Researcher: The problem with this site is that it is two surfaces in one. The middle is a greasy patch on a sheet, the rim carries charges of both signs, and a loop beside it shows more oily and aromatic groups. A binder has to cover the grease without stranding any charge. The target is the CRISPR-associated endoribonuclease Cas2 from Desulfovibrionaceae, and the binder is a 63-residue helical miniprotein.

Target sequence: MFMSKITRHLIAYDISCDKERYKVSKILEGFGFRVQESVFECDLTTQLKGRLIAKLEHLQIETGFVSIYPLGSHKPKDIGNAPPRINENYSFVI

Starting binder: LSEGLRRLLEIAEEHPEVAAPVLLIVLKRYGVPGAEEFVKKLIRLARENPEAYKEIMRELRRQ

Modelled complex:
């Protein structure tokens, strides 16, 4: 019933370790398409997004972060050591 | 201007609230000085004058 809604996401990462960055990119290739260096576009259901997040969390990235931005929303999901956003709570301000 | 960056600017024109932080990540990775201030100005412009923002996004894609 709630399982088939697809939402487009931008997923960006900033990871300094080559091995960690490669593992993240390989996971993302299974869920969507690269747009630019360090940026993927993924069309995700809630279930696919949960699977993606679980795979990324399992990597235990230590040299950076992954941020997941649903298009049409202002509430991103960060995985890893994401820096504080400039204006607290805000994906619309840097 | 790469094809990927052009695509990101297209998304940023339509979805400034989410694409601008992603653009910041990319600009910082390329070592562009002043990236934070530039993106802050773009977000402020998108909020205050959406038509001028869209025009600037279109102009950037032409570069």
């Amino acid at each position: 019933m709630f399982m088939s809604k697809i939402t487009r996401h931008l997923i960006a990462y900033d990871i300094s370790c080559d091995k960690e960055r490669y593992k993240v990119s390989k996971i993302l290739e299974g869920f969507g398409f690269r747009v630019q260096e360090s940026v993927f576009e993924c069309d995700l259901t809630t279930q696919l997004k949960g699977r993606l997040i679980a795979k990324l969390e399992h990597l235990q990235i230590e040299t950076g972060f992954v941020s997941i931005y649903p298009l049409g929303s202002h509430k991103p999901k960060d995985i890893g050591n994401a820096p504080p956003r400039i204006n607290e709570n805000y994906s619309f301000v840097i | 201007l790469s094809e990927g960056l052009r695509r990101l600017l297209e998304i940023a024109e339509e979805h400034p609230e989410v694409a601008a932080p992603v653009l910041l990540i990319v600009l910082k990775r390329y070592g562009v000085p002043g990236a934070e201030e530039f993106v802050k100005k773009l977000i402020r412009l998108a909020r205050e004058n959406p038509e001028a923002y869209k025009e600037i996004m279109r102009e950037l894609r032409r570069q």

Modeller: Structures and outcomes alike are computed, not measured: a model builds each interface, and scoring it gives the predicted effect on binding. In the starting model, binder Val18, Pro21, Val22 and Ile25 lie along helix 2 against the target's Leu10, Val39, Phe65, Tyr69 and Leu71. At the rim, binder Arg7 pairs with target Glu41, and binder Arg29 with target Glu37.

Researcher: Begin at the binder's N-terminal loop, with Ser2Glu. What does the serine do, and does a longer, charged side chain change anything?

Modeller: Ser2 hydrogen-bonds to target Gln36. With glutamate there, predicted affinity is essentially unchanged, so the starting design remains the current lead. Glu2 makes only slight contact with Gln36. The serine's hydrogen bond probably contributes little, since losing it costs nothing visible.

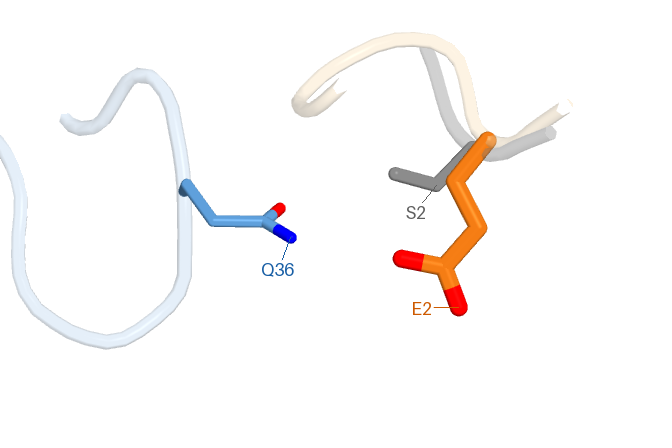
Ser2Glu, with the old side chain in gray, the new one in orange and target residue Gln36 in blue. Dashes in these pictures mark polar contacts in a single prediction; the description keeps to bonds found in a majority of the models.

Researcher: Gln36 has another partner, Tyr30, near the end of helix 2. What about Tyr30Met?

Modeller: Tyr30 also hydrogen-bonds to Gln36 in the starting model. The edit is expected to enhance affinity, and the variant carrying Met30 becomes the current lead. Yet Met30 has no lasting contact with the target, so the hydrogen bond is gone and nothing visible replaces it. The contacts don't explain the gain.

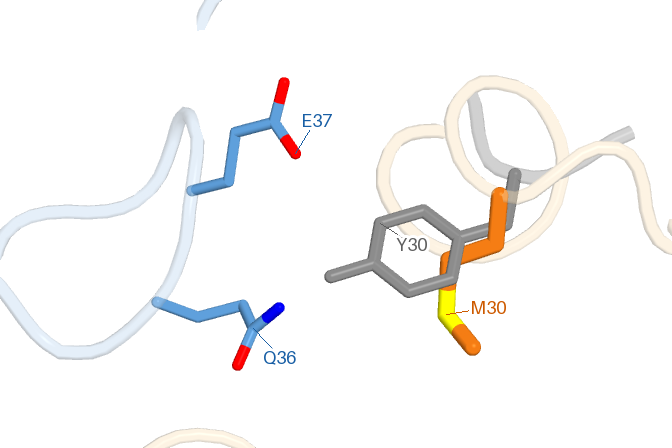
Tyr30Met near target residues Gln36 and Glu37.

Researcher: Next is His15Met, in the loop between helices 1 and 2. Both side chains are sizeable, but one is an aromatic ring and the other a flexible chain.

Modeller: His15 rests against target Leu71. With methionine, the modelled interaction gets weaker, and the current lead keeps its histidine. The model can't place Met15 with any certainty. One plausible reason is that the flexible chain doesn't settle against Leu71 as the ring does.

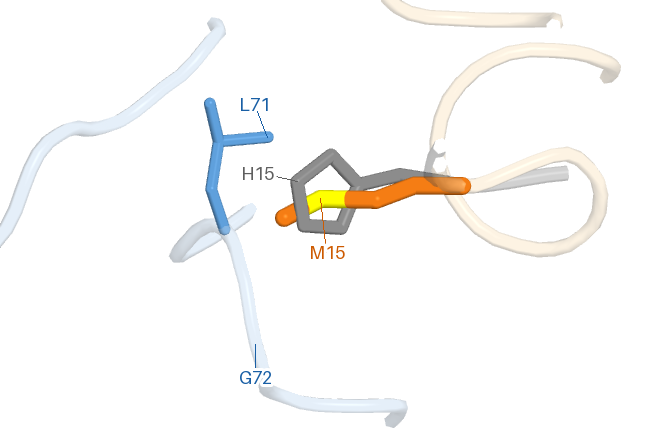
His15Met beside target residues Leu71 and Gly72.

Researcher: Now the middle of helix 2, with Val22Met. Both residues are nonpolar, so this mostly tests size and shape.

Modeller: Val22 sits in the greasy centre, touching target Leu10, Ala12, Val39 and Tyr69. Methionine is expected to reduce affinity sharply, so Val22 stays in the current lead. The position of Met22 is uncertain in the model. Probably the longer side chain doesn't fit the space that the compact valine fills.

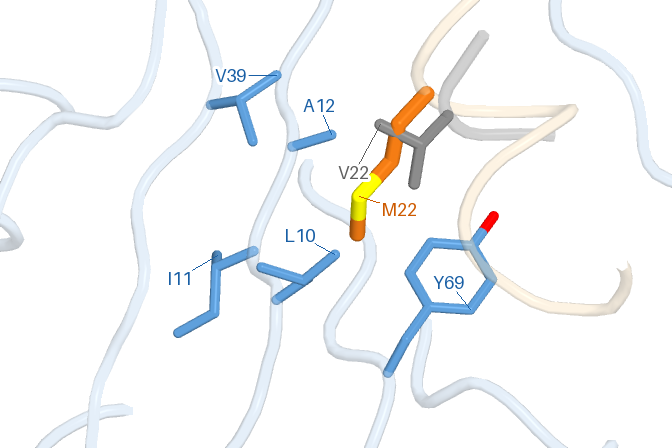
Val22Met among target residues Leu10, Ala12, Val39 and Tyr69.

Researcher: Helix 1 offers another nonpolar swap, Leu5Met. What holds Leu5 in place?

Modeller: Its backbone hydrogen-bonds to target Gln36, a contact that doesn't depend on the side chain. The edit is expected to enhance affinity, and Met5 joins Met30 in the current lead. The backbone hydrogen bond survives. Elsewhere, binder Ile43 now reaches target Tyr90, but whether that accounts for the gain is unclear.

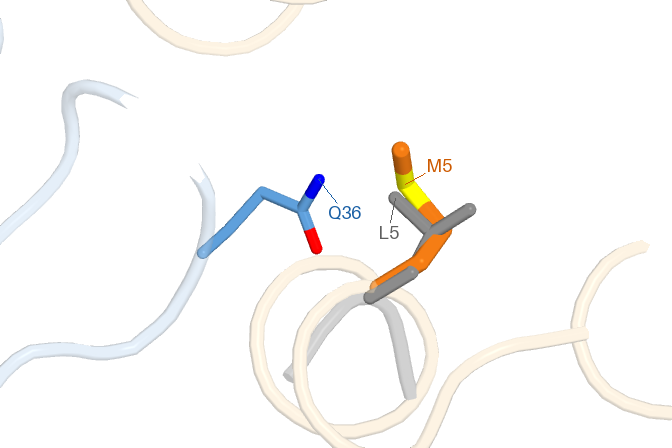
Leu5Met next to target residue Gln36.

Researcher: That brings up Ile43 itself, on helix 3. Ile43Val trims one carbon from it.

Modeller: Ile43 packs against target Asn87 and Tyr90. Shortening it leaves the predicted affinity about where it was, and the current lead keeps isoleucine. Val43 still touches Asn87 but no longer Tyr90. The lost contact is perhaps a minor one, as the two side chains are alike in character.

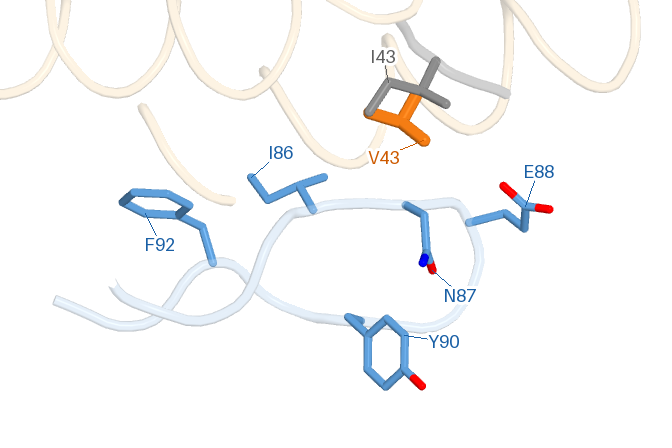
Ile43Val facing target residues Ile86, Asn87, Tyr90 and Phe92.

Researcher: What about helix 4, further from the target? Ile56Tyr puts a large aromatic ring there.

Modeller: Ile56 has no steady contact with the target. Even so, the modelled interaction gets stronger, and Tyr56 is carried into the current lead. Tyr56 doesn't touch the target either, so any benefit must be indirect. The contacts don't show what it is.

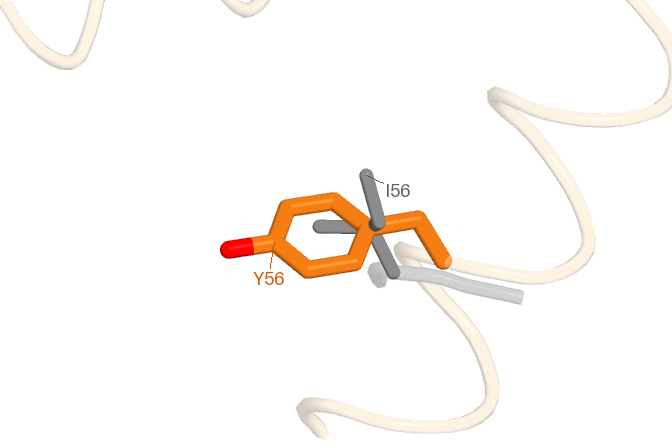
Ile56Tyr on helix 4, with no target residue close enough to be drawn.

Researcher: The next variant has two edits, Val26Gln and Ile43Val. One puts a polar side chain on helix 2, and the other returns to the trimmed residue on helix 3.

Modeller: In the current lead, Val26 packs on target Gln36, and Ile43 on Ile86, Asn87, Tyr90 and Phe92. The pair is expected to reduce affinity by a large margin, so neither edit is kept. Gln26 actually gains contacts: it packs on Gln36 and Val39 and hydrogen-bonds to the backbone of Glu37. Val43 loses its steady contacts. Since Ile43Val alone was neutral in an earlier lead, suspicion falls on the polar Gln26, but Val26Gln isn't tested alone.

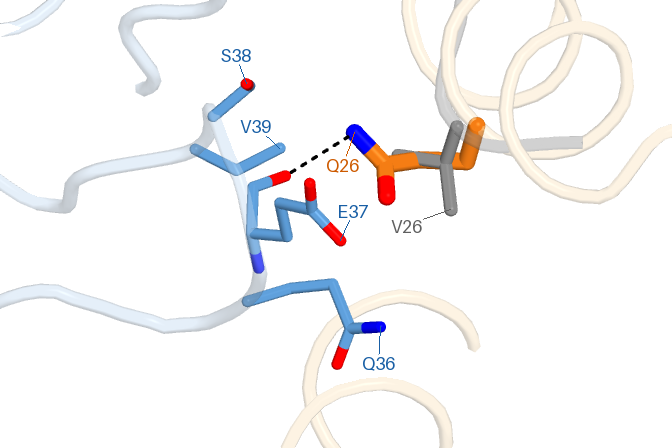
Val26Gln near target residues Gln36, Glu37, Ser38 and Val39.

Researcher: Back on helix 4, Glu55Ala removes a negative charge. Does the interface notice?

Modeller: Glu55 has no steady contact with the target, and neither does Ala55. Predicted affinity barely moves, and the current lead keeps glutamate. That fits a position away from the interface, although its neighbour Tyr56 shows that distance alone doesn't guarantee a neutral result.

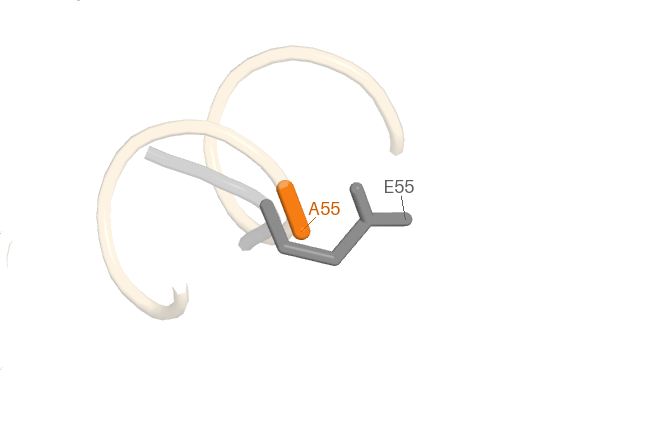
Glu55Ala on helix 4, with no target residue close enough to be drawn.

Researcher: Then another double edit, Glu14Gln with Glu17Lys. The first removes a negative charge at the end of helix 1, and the second reverses one at the start of helix 2.

Modeller: Glu14 touches nothing steadily. Glu17 packs on target Phe92, and its backbone hydrogen-bonds to target Asn87. Together the edits are expected to reduce affinity greatly, and the current lead keeps both glutamates. Gln14 still makes no steady contact, while Lys17 turns up against target His74, without the earlier contacts. The charge reversal at 17 may be the more damaging change, but the two aren't separated.

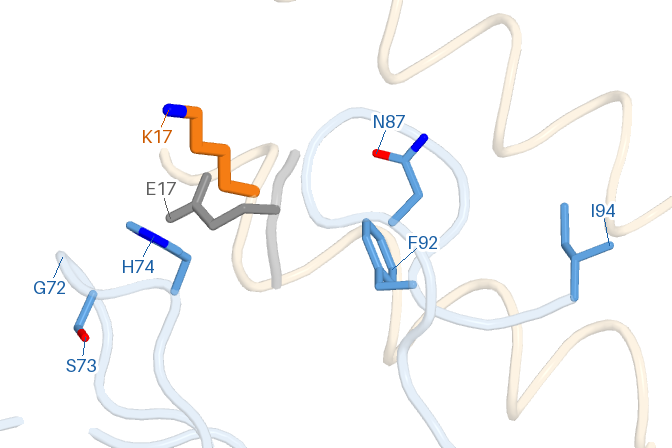
Glu17Lys near target residues Gly72, His74, Asn87 and Phe92.

Researcher: Leu1Met and Arg47Leu also come as a pair. Arg47 is on helix 3, facing the aromatic side of the target's loop.

Modeller: Leu1, at the N-terminus, has no steady contact, and Arg47 packs on target Tyr90. The pair is expected to enhance affinity, so Met1 and Leu47 both enter the current lead. Met1 still touches nothing steadily. Leu47 covers Phe92 as well as Tyr90, and binder Pro21 gains a contact with target Arg85. An oily side chain plausibly suits two aromatic neighbours better than a charged one, though the credit can't be divided with certainty.

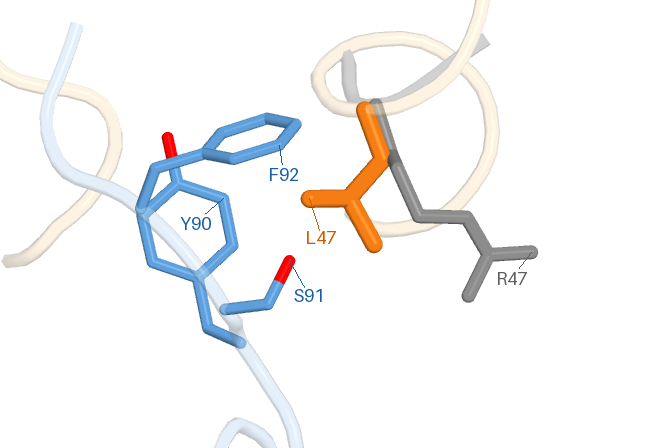
Arg47Leu against target residues Tyr90, Ser91 and Phe92.

Researcher: Ile25Gly goes back to helix 2 and strips the side chain away entirely. What is at stake there?

Modeller: Ile25 packs on target Phe65. Without its side chain the modelled interaction gets far weaker, and the current lead keeps isoleucine. Gly25 has no steady contact, the whole binder shifts, and the contacts of Glu17 with Asn87 and Pro21 with Arg85 disappear. The likely cause is the loss of nonpolar bulk over Phe65.

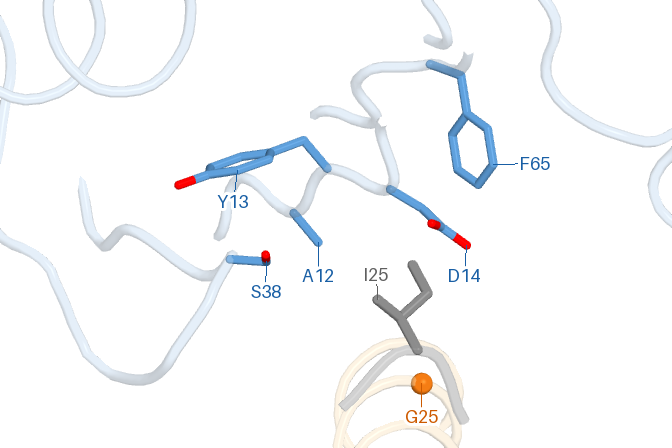
Ile25Gly near target residues Ala12, Asp14, Ser38 and Phe65.

Researcher: At the rim, Arg7Gln keeps a polar side chain on helix 1 but drops its charge.

Modeller: Arg7 forms a salt bridge with target Glu41 and packs on Val35, despite having the like-charged Arg8 close by. Glutamine is expected to reduce affinity severely, so Arg7 remains in the current lead. Gln7 has no reliable position in the model. Being neutral, it can't replace the salt bridge, which is the probable reason.

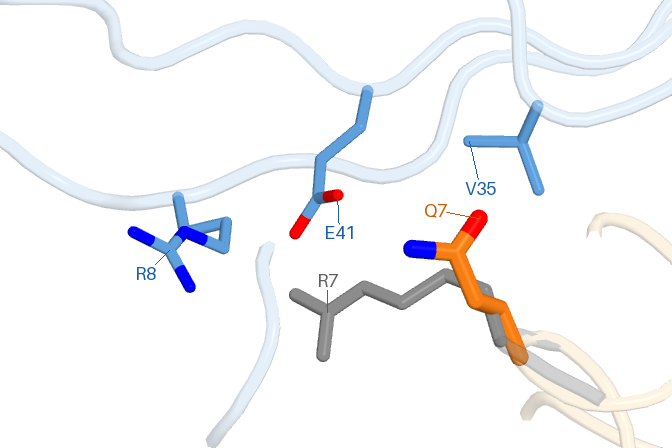
Arg7Gln between target residues Arg8, Val35 and Glu41.

Researcher: The other rim arginine is on helix 2. Arg29Trp exchanges its charge for a broad aromatic surface.

Modeller: Arg29 makes salt bridges with target Asp14 and Glu37 and a hydrogen bond to Ser38, with target Arg21 nearby. Tryptophan is expected to reduce affinity, a plain loss rather than a drastic one, and the current lead keeps arginine. Trp29 packs on Arg21 and Glu37, while contacts made by Glu17, Pro21 and Leu24 vanish. Packing probably doesn't make up for leaving two acidic residues unpaired.

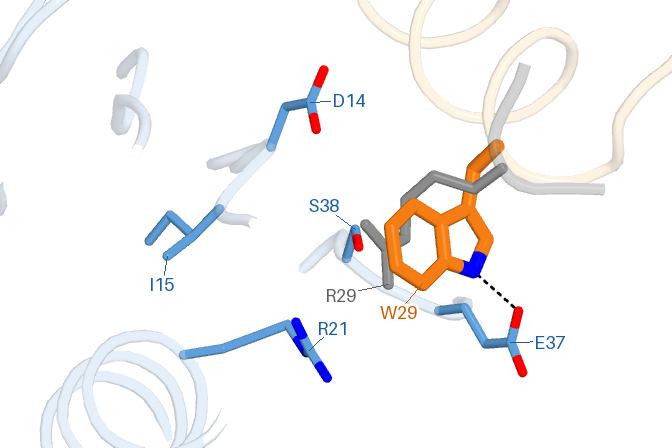
Arg29Trp among target residues Asp14, Arg21, Glu37 and Ser38.

Researcher: Gly4Ser is a very small edit, at the start of helix 1. Can one hydroxymethyl group matter?

Modeller: Gly4 lies near target Val35 and Gln36 with only light contact. Adding the group makes the modelled interaction weaker, and glycine stays in the current lead. Ser4 makes the same light contact. What changes is around it: Ser2 and Met5 lose their hydrogen bonds to Gln36, and Arg29 its salt bridge with Glu37. There may be little room for even a small side chain.

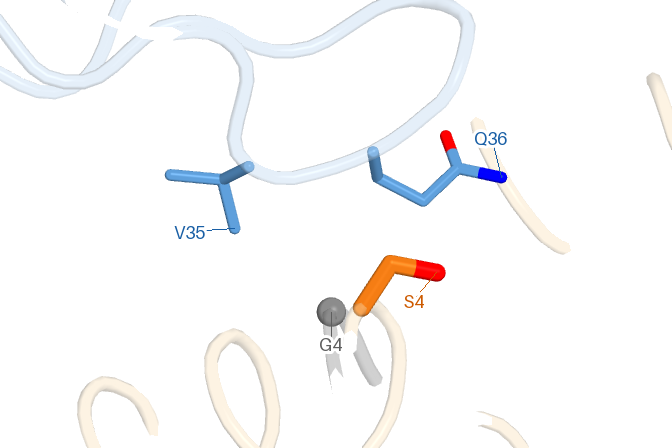
Gly4Ser close to target residues Val35 and Gln36.

Researcher: Lys40Arg, on helix 3, keeps the positive charge and changes only the group that carries it.

Modeller: Lys40 packs on target Ile86, and Arg40 does the same. Predicted affinity is practically level, so the current lead keeps lysine. The similar length and charge of the two side chains fit that result.

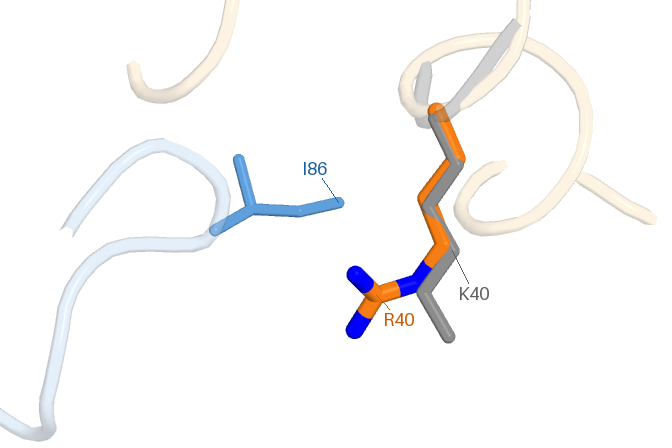
Lys40Arg alongside target residue Ile86.

Researcher: Position 25 comes up once more, with Ile25Arg. This time the side chain gets longer and charged.

Modeller: Ile25 still packs on Phe65 in the current lead. Arginine is expected to reduce affinity drastically, and isoleucine stays. On paper Arg25 does well: it packs on Ala12 and Phe65 and hydrogen-bonds to Ser67 and Tyr69. But Ser2, Glu17 and Pro21 lose contacts elsewhere. A charge in a largely nonpolar patch is probably costly, and the new hydrogen bonds don't offset it.

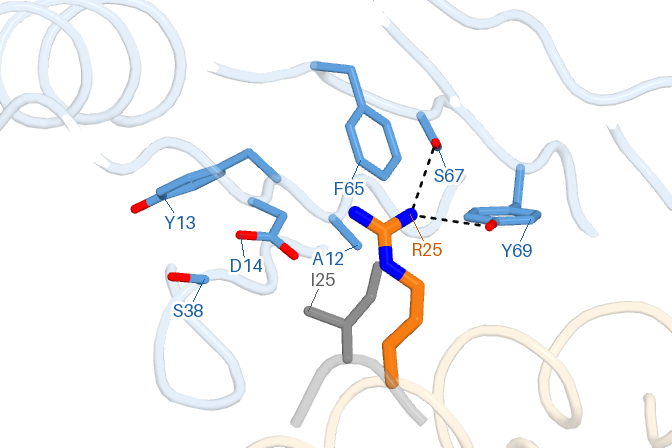
Ile25Arg near target residues Ala12, Phe65, Ser67 and Tyr69.

Researcher: Which design stands at the end, and what does it carry?

Modeller: The best design is the current lead with Leu1Met, Leu5Met, Tyr30Met, Arg47Leu and Ile56Tyr. Its predicted affinity is far better than that of the starting design, and its modelled interface is a confident one.

Final binder: MSEGMRRLLEIAEEHPEVAAPVLLIVLKRMGVPGAEEFVKKLIRLALENPEAYKEYMRELRRQ

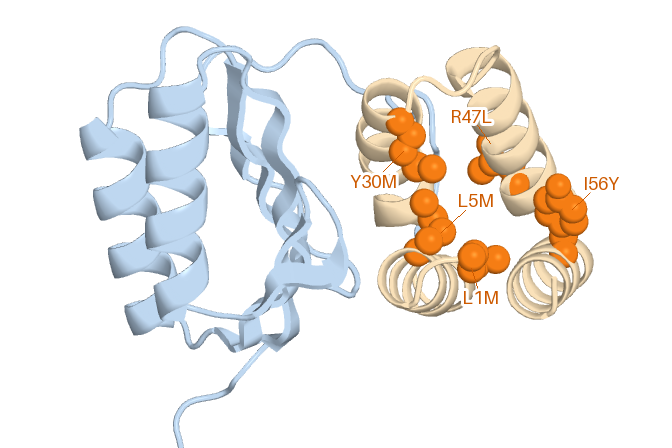
The whole final complex, with the target in pale blue, the binder in pale orange and the side chains that differ from the start as orange spheres.

Researcher: So what does this target want from a binder?

Modeller: The predictions favor a compact, nonpolar face on helix 2. Val22 suits the patch formed by Leu10, Ala12, Val39 and Tyr69, where methionine does badly. Ile25 belongs over Phe65; both removing its side chain and replacing it with a charged one are very costly. Val26 probably should stay nonpolar too, though its only test came with a second edit.

Around that core, the rim calls for positive charge: Arg7 facing Glu41, and Arg29 facing Asp14 and Glu37. A neutral side chain does worse at either place, even an aromatic one at 29. On helix 3, a nonpolar residue at 47 seems to suit Tyr90 and Phe92, with the caution that Leu1Met came along with it. Position 43 tolerates isoleucine or valine, and position 40 lysine or arginine.

Some places call for restraint. Gly4 is best left without a side chain, His15 is preferred to methionine against Leu71, and Glu17 is best not made positive, though that edit was tested only alongside Glu14Gln. New contacts are no guarantee either, as Arg25 shows. Nor does a gain always come with one: Met30 and Tyr56 are both predicted to help without steadily touching the target, for reasons the models leave open.